Side-chain swaps in a nanobody against a WYL domain-containing protein

The target, a WYL domain-containing protein from Flavobacteriaceae: MYVKAQVKKAIIDKRNIFIKYRKFDGDISERLVSDLDYNNSYTDDGFYNDHIKGFCHLRGEERTFRVSRITSITLL

The starting binder, a nanobody: EVQLVESGGGLVQPGGSLRLSCAASGRTFSIFGMGWFRQAPGQEREFVALIIWITGSTDYSDSAKGRFTISRDNAKNTVYLQMNSLKPEDTGVYFCAAVTIGPRIERYWGQGTQVTVSS

This is the structural model for those sequences.
């Protein structure tokens, strides 16, 4: 609930975020992300928005994140 | 502004090791994280490794995992990339990058250091 609300706020306010993200293998990564938006390709099947996309600065590329895997979020 | 200077590149045989260094200067207190990228001729620059400055958290590309280690020396504002078990496909120019947080997120690049893995 908190993470979903902060994600929505960050997208609406066009804010950058710093997140801890649980990867598929279980490892935690830390990501600095800008240009946030929902990833519409995961919402076209009629389910709730549970993915976002943004530019991941330290990796230097756009990435998609499943919101349920975000374990910590800070709006910058 | 942040300036980055890479060093430690060179020619090494397959299976060998190299240690790259990247020294940061200027407004280094604003550095959020640093990392290494590489570029072979005719290829796009690709991510290799990163370290978050305050936490020490690291991440690696799939090709670097298990062979390369990024580390830092906060007192010297320097990151290192220890590269072991080098392969010809590791050949390229290795660039240091730094990301700073201020009114905007900024990214800075060094000029690069050549790594050549060849028999």
């Amino acid at each position: 609930m908190y993470v979903k609300a902060q994600v929505k706020k960050a997208i609406i306010d066009k804010r950058n975020i710093f997140i801890k993200y649980r990867k598929f293998d279980g490892d935690i990564s830390e990501r600095l992300v800008s240009d946030l938006d929902y990833n519409n390709s995961y919402t076209d099947d009629g389910f709730y928005n549970d993915h976002i996309k943004g530019f991941c600065h330290l990796r230097g590329e756009e990435r998609t994140f499943r919101v349920s895997r975000i374990t910590s979020i800070t709006l910058l | 502004e942040v300036q980055l200077v890479e060093s430690g590149g060179g020619l090494v045989q397959p299976g060998g090791s190299l240690r790259l260094s990247c020294a940061a200067s200027g407004r280094t207190f604003s550095i959020f994280g640093m990392g290494w990228f590489r570029q072979a001729p005719g290829q796009e620059r690709e991510f290799v490794a990163l370290i978050i400055w305050i936490t020490g958290s690291t991440d690696y590309s799939d090709s670097a995992k298990g062979r390369f280690t990024i580390s830092r020396d906060n007192a010297k504002n320097t990151v290192y990339l220890q590269m072991n078990s080098l392969k010809p496909e590791d050949t390229g120019v290795y660039f240091c990058a730094a990301v700073t947080i201020g009114p905007r997120i900024e990214r800075y690049w060094g000029q690069g250091t050549q790594v050549t893995v060849s028999s």

The site took in the target's strand from I28 to L32, nearby N16, F18 and K23, and the stretch from F55 to G60. The binder's F32, L50, I52 and V99 surrounded target L58, and its F37 and F47 met target R59. Binder T55 and S57 lay against target E30, and binder D59 paired with target K23 and R59. Numbering is sequential along each chain, with no antibody scheme.

All structures and binding effects here were computed, and none was measured. Each round modified the parent sequence, meaning the best design so far, and swaps were kept only where stated.

Once L50→V/I105→Q was made in round 1, the binder was predicted to grip far more loosely than the parent sequence. L50 had rested on target L58, and I105 on target N16, L32 and H57. The variant could not be placed reliably, perhaps because both swaps reduced nonpolar cover.

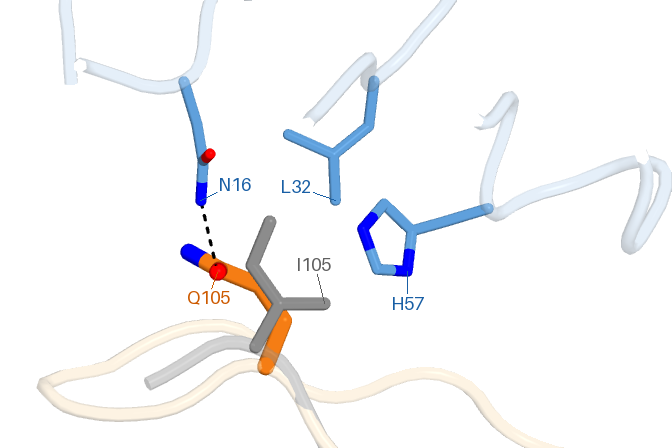
I105→Q beside target N16, L32 and H57, with the old side chain gray, the new one orange and target residues blue. The close-ups each come from a single predicted structure, whose polar contacts are dashed; the text goes by what most predictions agree on, which may be fewer bonds.

Relative to the parent sequence, I105→Y/R107→S in round 2 greatly weakened the predicted association. A broad ring replaced the isoleucine, and serine replaced an arginine that had grazed target F55, H57 and G60. No dependable binding position emerged to show which swap mattered.

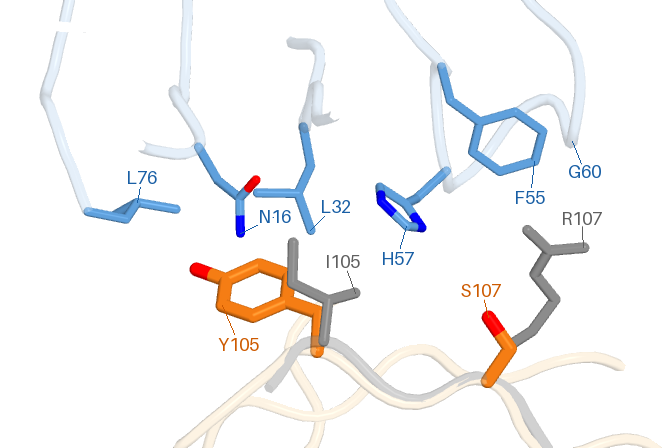
I105→Y/R107→S laid onto the earlier design's pose, near target N16, L32, F55, H57 and G60.

Round 3 flagged F32→L/G33→Y as probably far looser in the model. Binder F32 had lain against target F18, L32 and L58, while G33 only brushed L58. The variant's placement was uncertain, though a tyrosine may have lacked room where there had been no side chain.

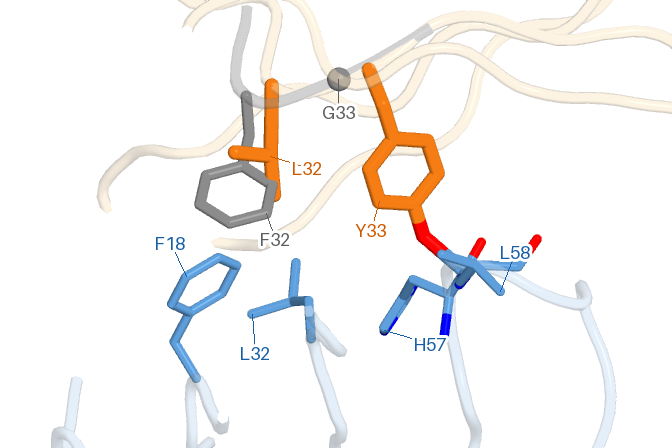
F32→L/G33→Y with target F18, L32, H57 and L58.

Under G33→R/L50→R in round 4, predicted binding was severely impaired, and no trustworthy complex formed. Both positions faced target L58, a greasy neighbor for long, charged side chains, and target R59 may have repelled them.

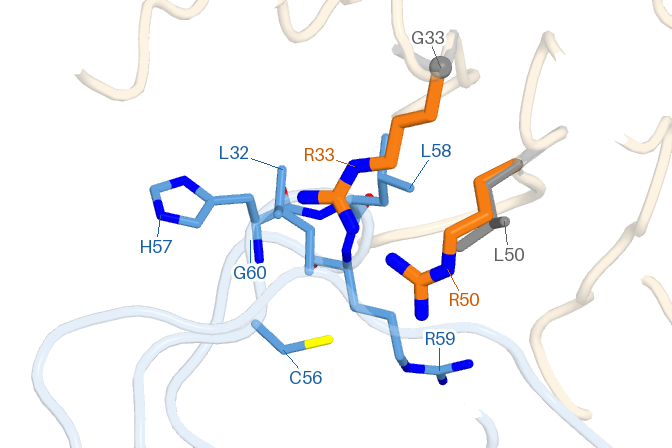
G33→R/L50→R laid onto the earlier design's pose, near target H57, L58 and R59.

With G33→S/V99→E made in round 5, the binder was expected to hold more loosely. V99 had sat against target H57 and L58, where burying a carboxylate could be costly. The variant had no reliable placement, and the serine may also have contributed.

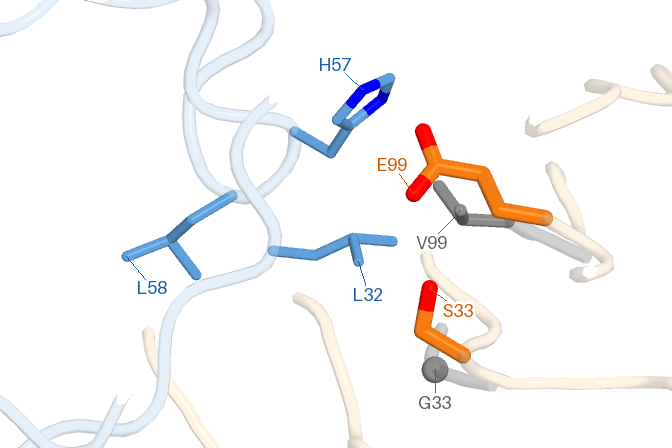
G33→S/V99→E with target L32, H57 and L58.

In round 6, T55→S/V99→T left the predicted association about where the parent sequence had it. S55 kept the hydrogen bond to target E30 but lost threonine's snug fit. T99, shaped like valine but more polar, only skimmed target L32, H57 and L58. Small, uncharged replacements seemed tolerable at both positions.

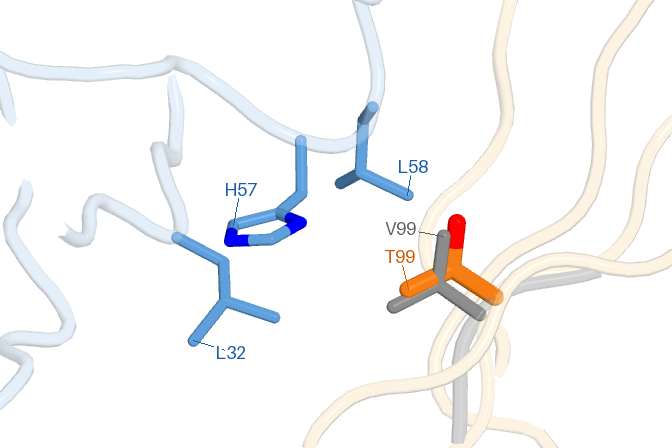
V99→T with target L32, H57 and L58.

Round 7 marked G33→Y/R107→Q as probably much looser, with no credible modelled complex. Crowding near target L58 could explain both this and round 3, but the arginine near target H57 had also gone.

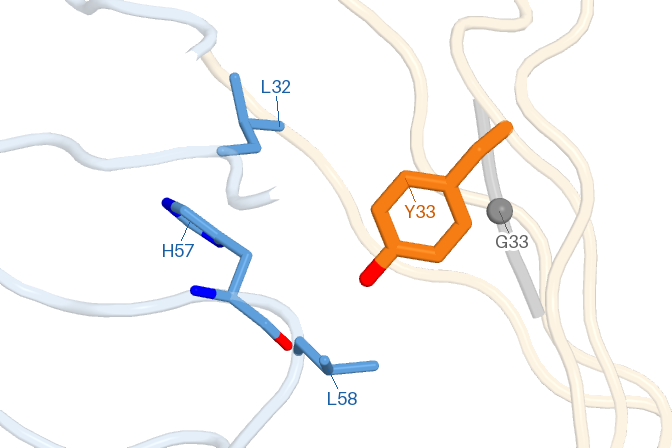
G33→Y with target L32, H57 and L58.

Under L50→Y/S57→R in round 8, predicted binding was greatly improved, and this variant became the parent sequence. Y50 kept leucine's contact with target L58, reached target R59 and hydrogen-bonded to the backbone of target E30. Tyrosine plausibly suited a spot where a nonpolar patch bordered an available backbone group.

Where serine had met only target E30, R57 stretched along I28, S29 and E30, despite approaching the like charge of target K20. Binder D59 also gained a salt bridge to target R31, and binder F37 reached target G60. Neither swap was tried alone, so the credit belonged to the pair.

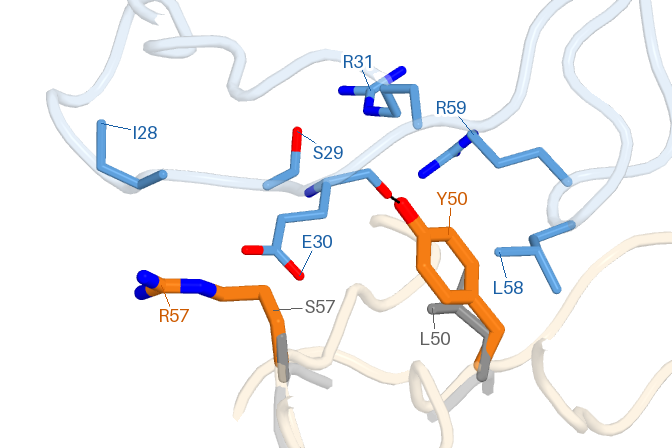
L50→Y/S57→R with target I28, S29, E30, R31, L58 and R59.

Once F32→V/W53→R was made in round 9, the binder was predicted to grip more tightly, and both swaps joined the parent sequence. V32 kept target F18 but gave up target L32 and L58, and position 53 had no lasting target contact before or after. Binder I52 left target L58, and R57 left target S29.

Those losses did not explain the gain. The new model did, however, show Y50 hydrogen-bonded to target R31, R57 salt-bridged to target E30 and R107 bonded to the backbone of target H57, so the interface may have settled differently.

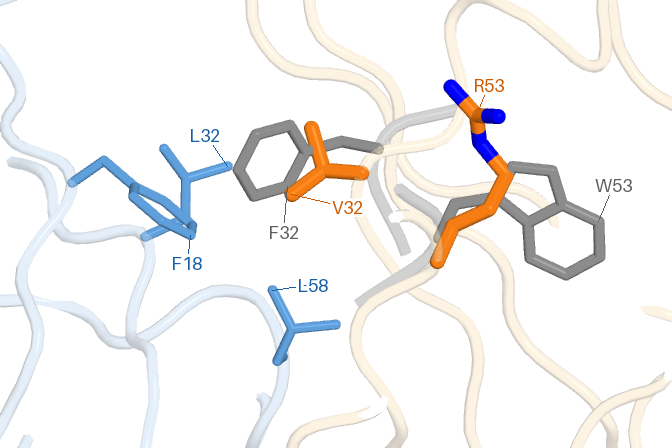
F32→V/W53→R with target F18, L32 and L58.

Relative to this parent sequence, M34→G/I105→P in round 10 weakened the predicted association. P105 kept target L32 and H57 but lost N16, while position 34 remained marginal to target L58. Methionine there usually points into a nanobody's core, so its removal may have unsettled CDR1.

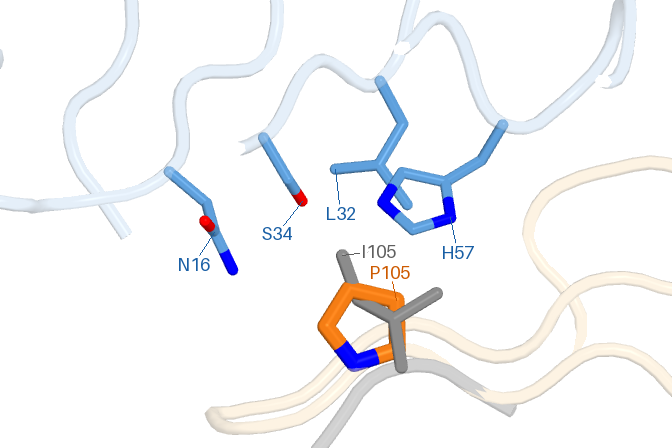
I105→P with target N16, L32, S34 and H57.

Round 11 flagged G33→F/R57→P as probably far looser in the model. F33 gained contact with target H57 and L58, but P57, though still against target E30, lost the salt bridge and target I28. Binder Y50, T55 and V99 also lost their close fit with target R59, E30 and L58 respectively, suggesting that the new contacts came at their neighbors' expense.

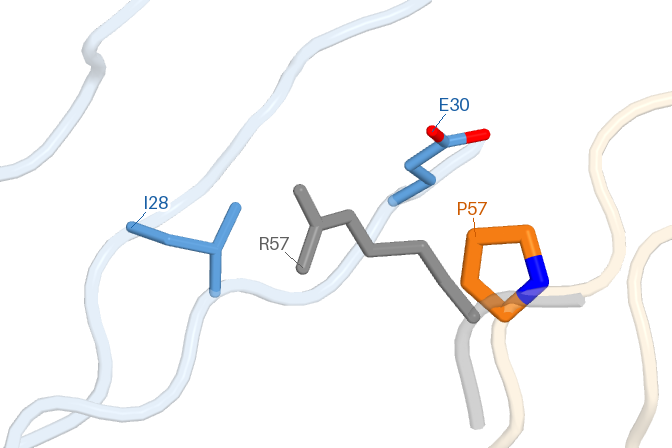
R57→P with target I28 and E30.

Under G33→R/Y50→A in round 12, predicted binding was badly impaired. The complex could not be modelled with confidence. Alanine had neither tyrosine's hydroxyl for target E30 and R31 nor its ring for L58 and R59, and arginine again put charge beside L58.

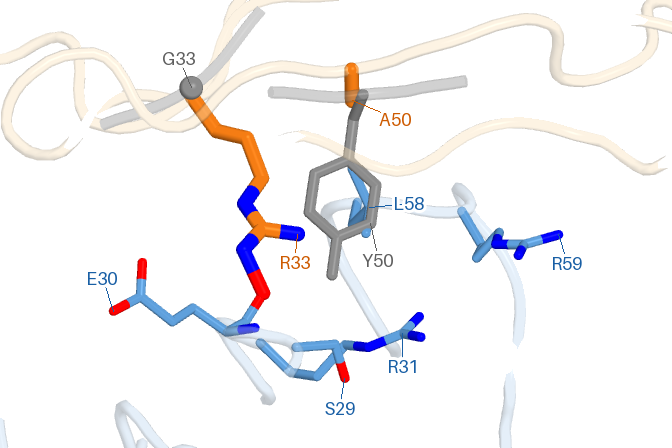
G33→R/Y50→A with target E30, R31, L58 and R59.

With Y50→F/I101→L made in round 13, the binder was expected to hold more loosely than the parent sequence. F50 still lay against target L58 and R59 but lost the hydrogen bonds to E30 and R31. This suggested a role for the hydroxyl, although position 101 had also shifted from target L32 to L76.

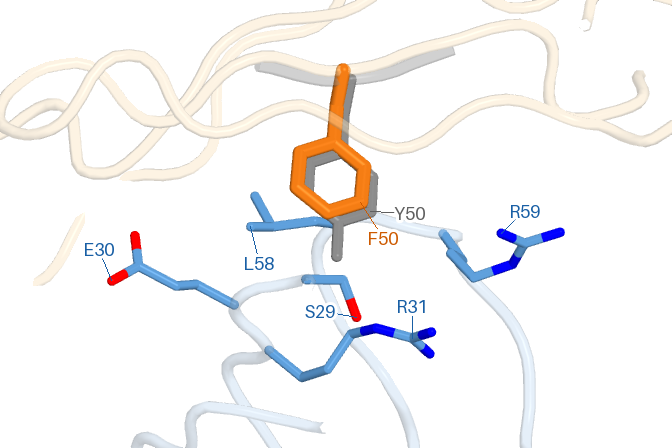
Y50→F with target E30, R31, L58 and R59.

In round 14, Y50→M/R107→K sharply weakened the predicted association. K107 preserved the hydrogen bond to the backbone of target H57, whereas M50 retained only target L58. The lost hydrogen bonds and R59 contact at position 50 were the likelier cause.

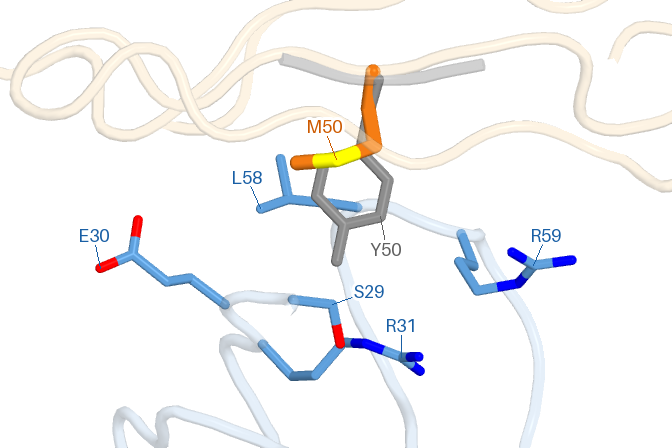
Y50→M with target E30, R31, L58 and R59.

Round 15 marked R57→W/I105→T as probably much looser in the model. W57 covered target I28, S29 and E30 and bonded to the I28 backbone, but could not replace the salt bridge. T105 hydrogen-bonded to target N16 and kept H57 while losing L32. Binder I52 also left target E30, and D59 lost target K23. The new hydrogen bonds apparently did not repay the lost charge pairs and nonpolar contact.

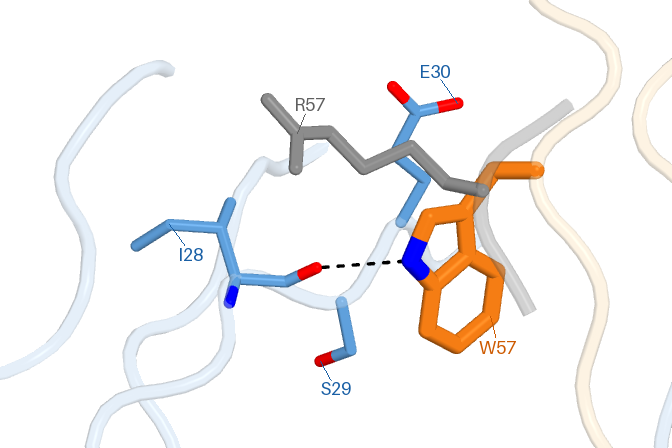
R57→W with target I28, S29 and E30.

Under G33→S/Y50→S in round 16, predicted binding was severely impaired. Binder S33, F47 and I52 closed onto target L58 as V99 left it, and R57 bonded to the backbone of target I28. But S50 only grazed L58 and made neither of tyrosine's hydrogen bonds, and binder D59 lost target R31. A hydroxyl on so short a side chain probably could not reach the strand.

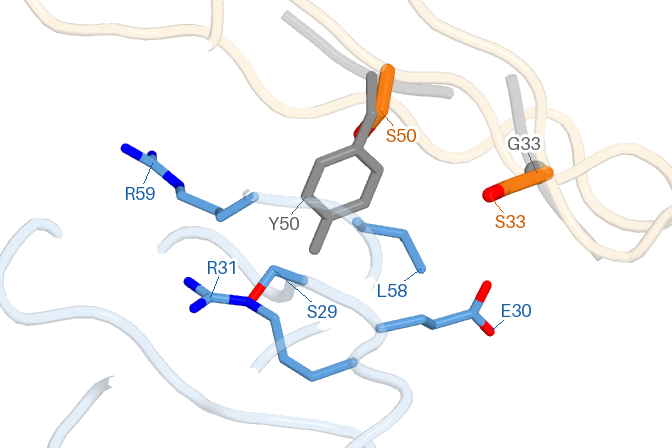
G33→S/Y50→S with target E30, R31, L58 and R59.

Once Y50→W/D59→E was made in round 17, the binder was predicted to grip far more loosely, and its placement became unreliable. Binder D59 had bridged target K23, R31 and R59, the last two shared with Y50. Enlarging both side chains may have overfilled that space, even with the charge conserved.

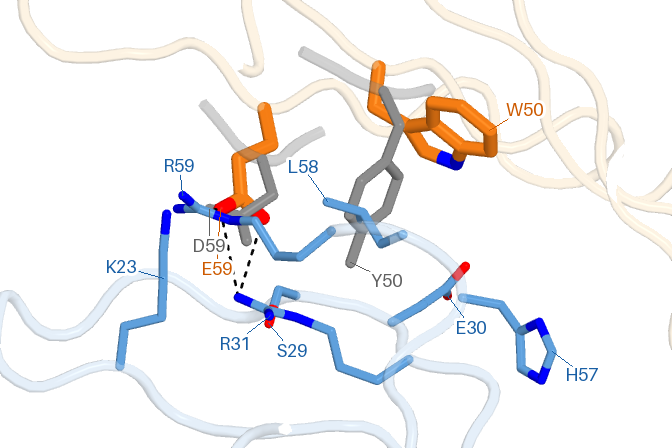
Y50→W/D59→E with target K23, E30, R31, L58 and R59.

Relative to the parent sequence, Y50→N/I101→L in round 18 weakened the predicted association. N50 kept only target L58, L101 again traded target L32 for L76, and binder R57 and D59 picked up target S29. With the same partner swap, asparagine and phenylalanine both fell plainly short, suggesting that neither a polar group nor a ring sufficed, though I101→L could have contributed each time.

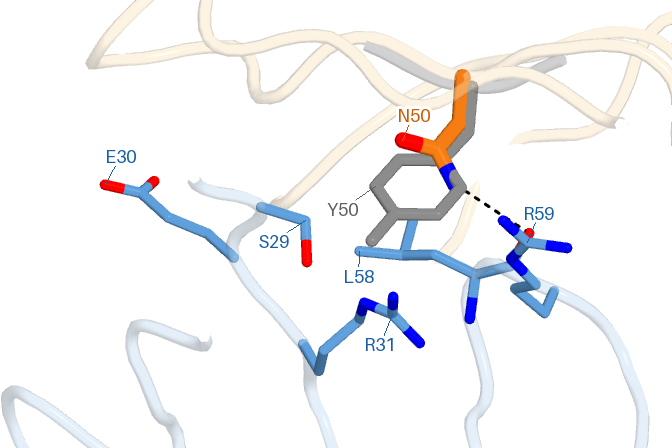
Y50→N with target E30, R31, L58 and R59.

The best design came from round 9. It carried F32→V/L50→Y/W53→R/S57→R, had a confidently modelled interface and was predicted to bind far better than the starting nanobody.

Its sequence: EVQLVESGGGLVQPGGSLRLSCAASGRTFSIVGMGWFRQAPGQEREFVAYIIRITGRTDYSDSAKGRFTISRDNAKNTVYLQMNSLKPEDTGVYFCAAVTIGPRIERYWGQGTQVTVSS

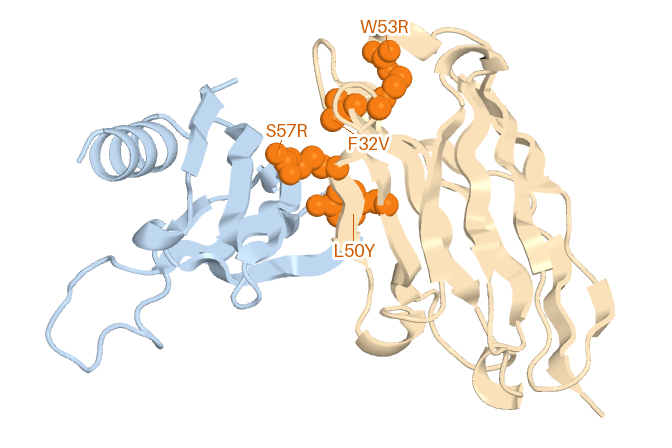
The whole final complex, with the target pale blue, the binder pale orange and the side chains that differ from the start as orange spheres.

For this target, the predictions favored a binder that covered target L58 and R59 while making polar contacts along the adjoining strand. At binder position 50 that meant tyrosine, with its ring on those residues and its hydroxyl available to the E30 backbone and R31. Binder R57 supplied a positive partner for target E30, T55 a small hydroxyl for the same residue, and D59 a short acid for target K23, R31 and R59. Around them, binder F37 and F47 lay against target R59, V32 met target F18, and branched nonpolar V99, I101 and I105 covered the patch around target L32, H57 and L58. Binder R107 reached the H57 backbone, a bond lysine also made.

The predictions argued against replacing binder Y50, R57 or I105, putting charge beside target L58, or giving G33 any side chain tried. Every swap came in a pair, so these preferences remain inferences, best supported at positions 33 and 50, where the pattern held with several different partners.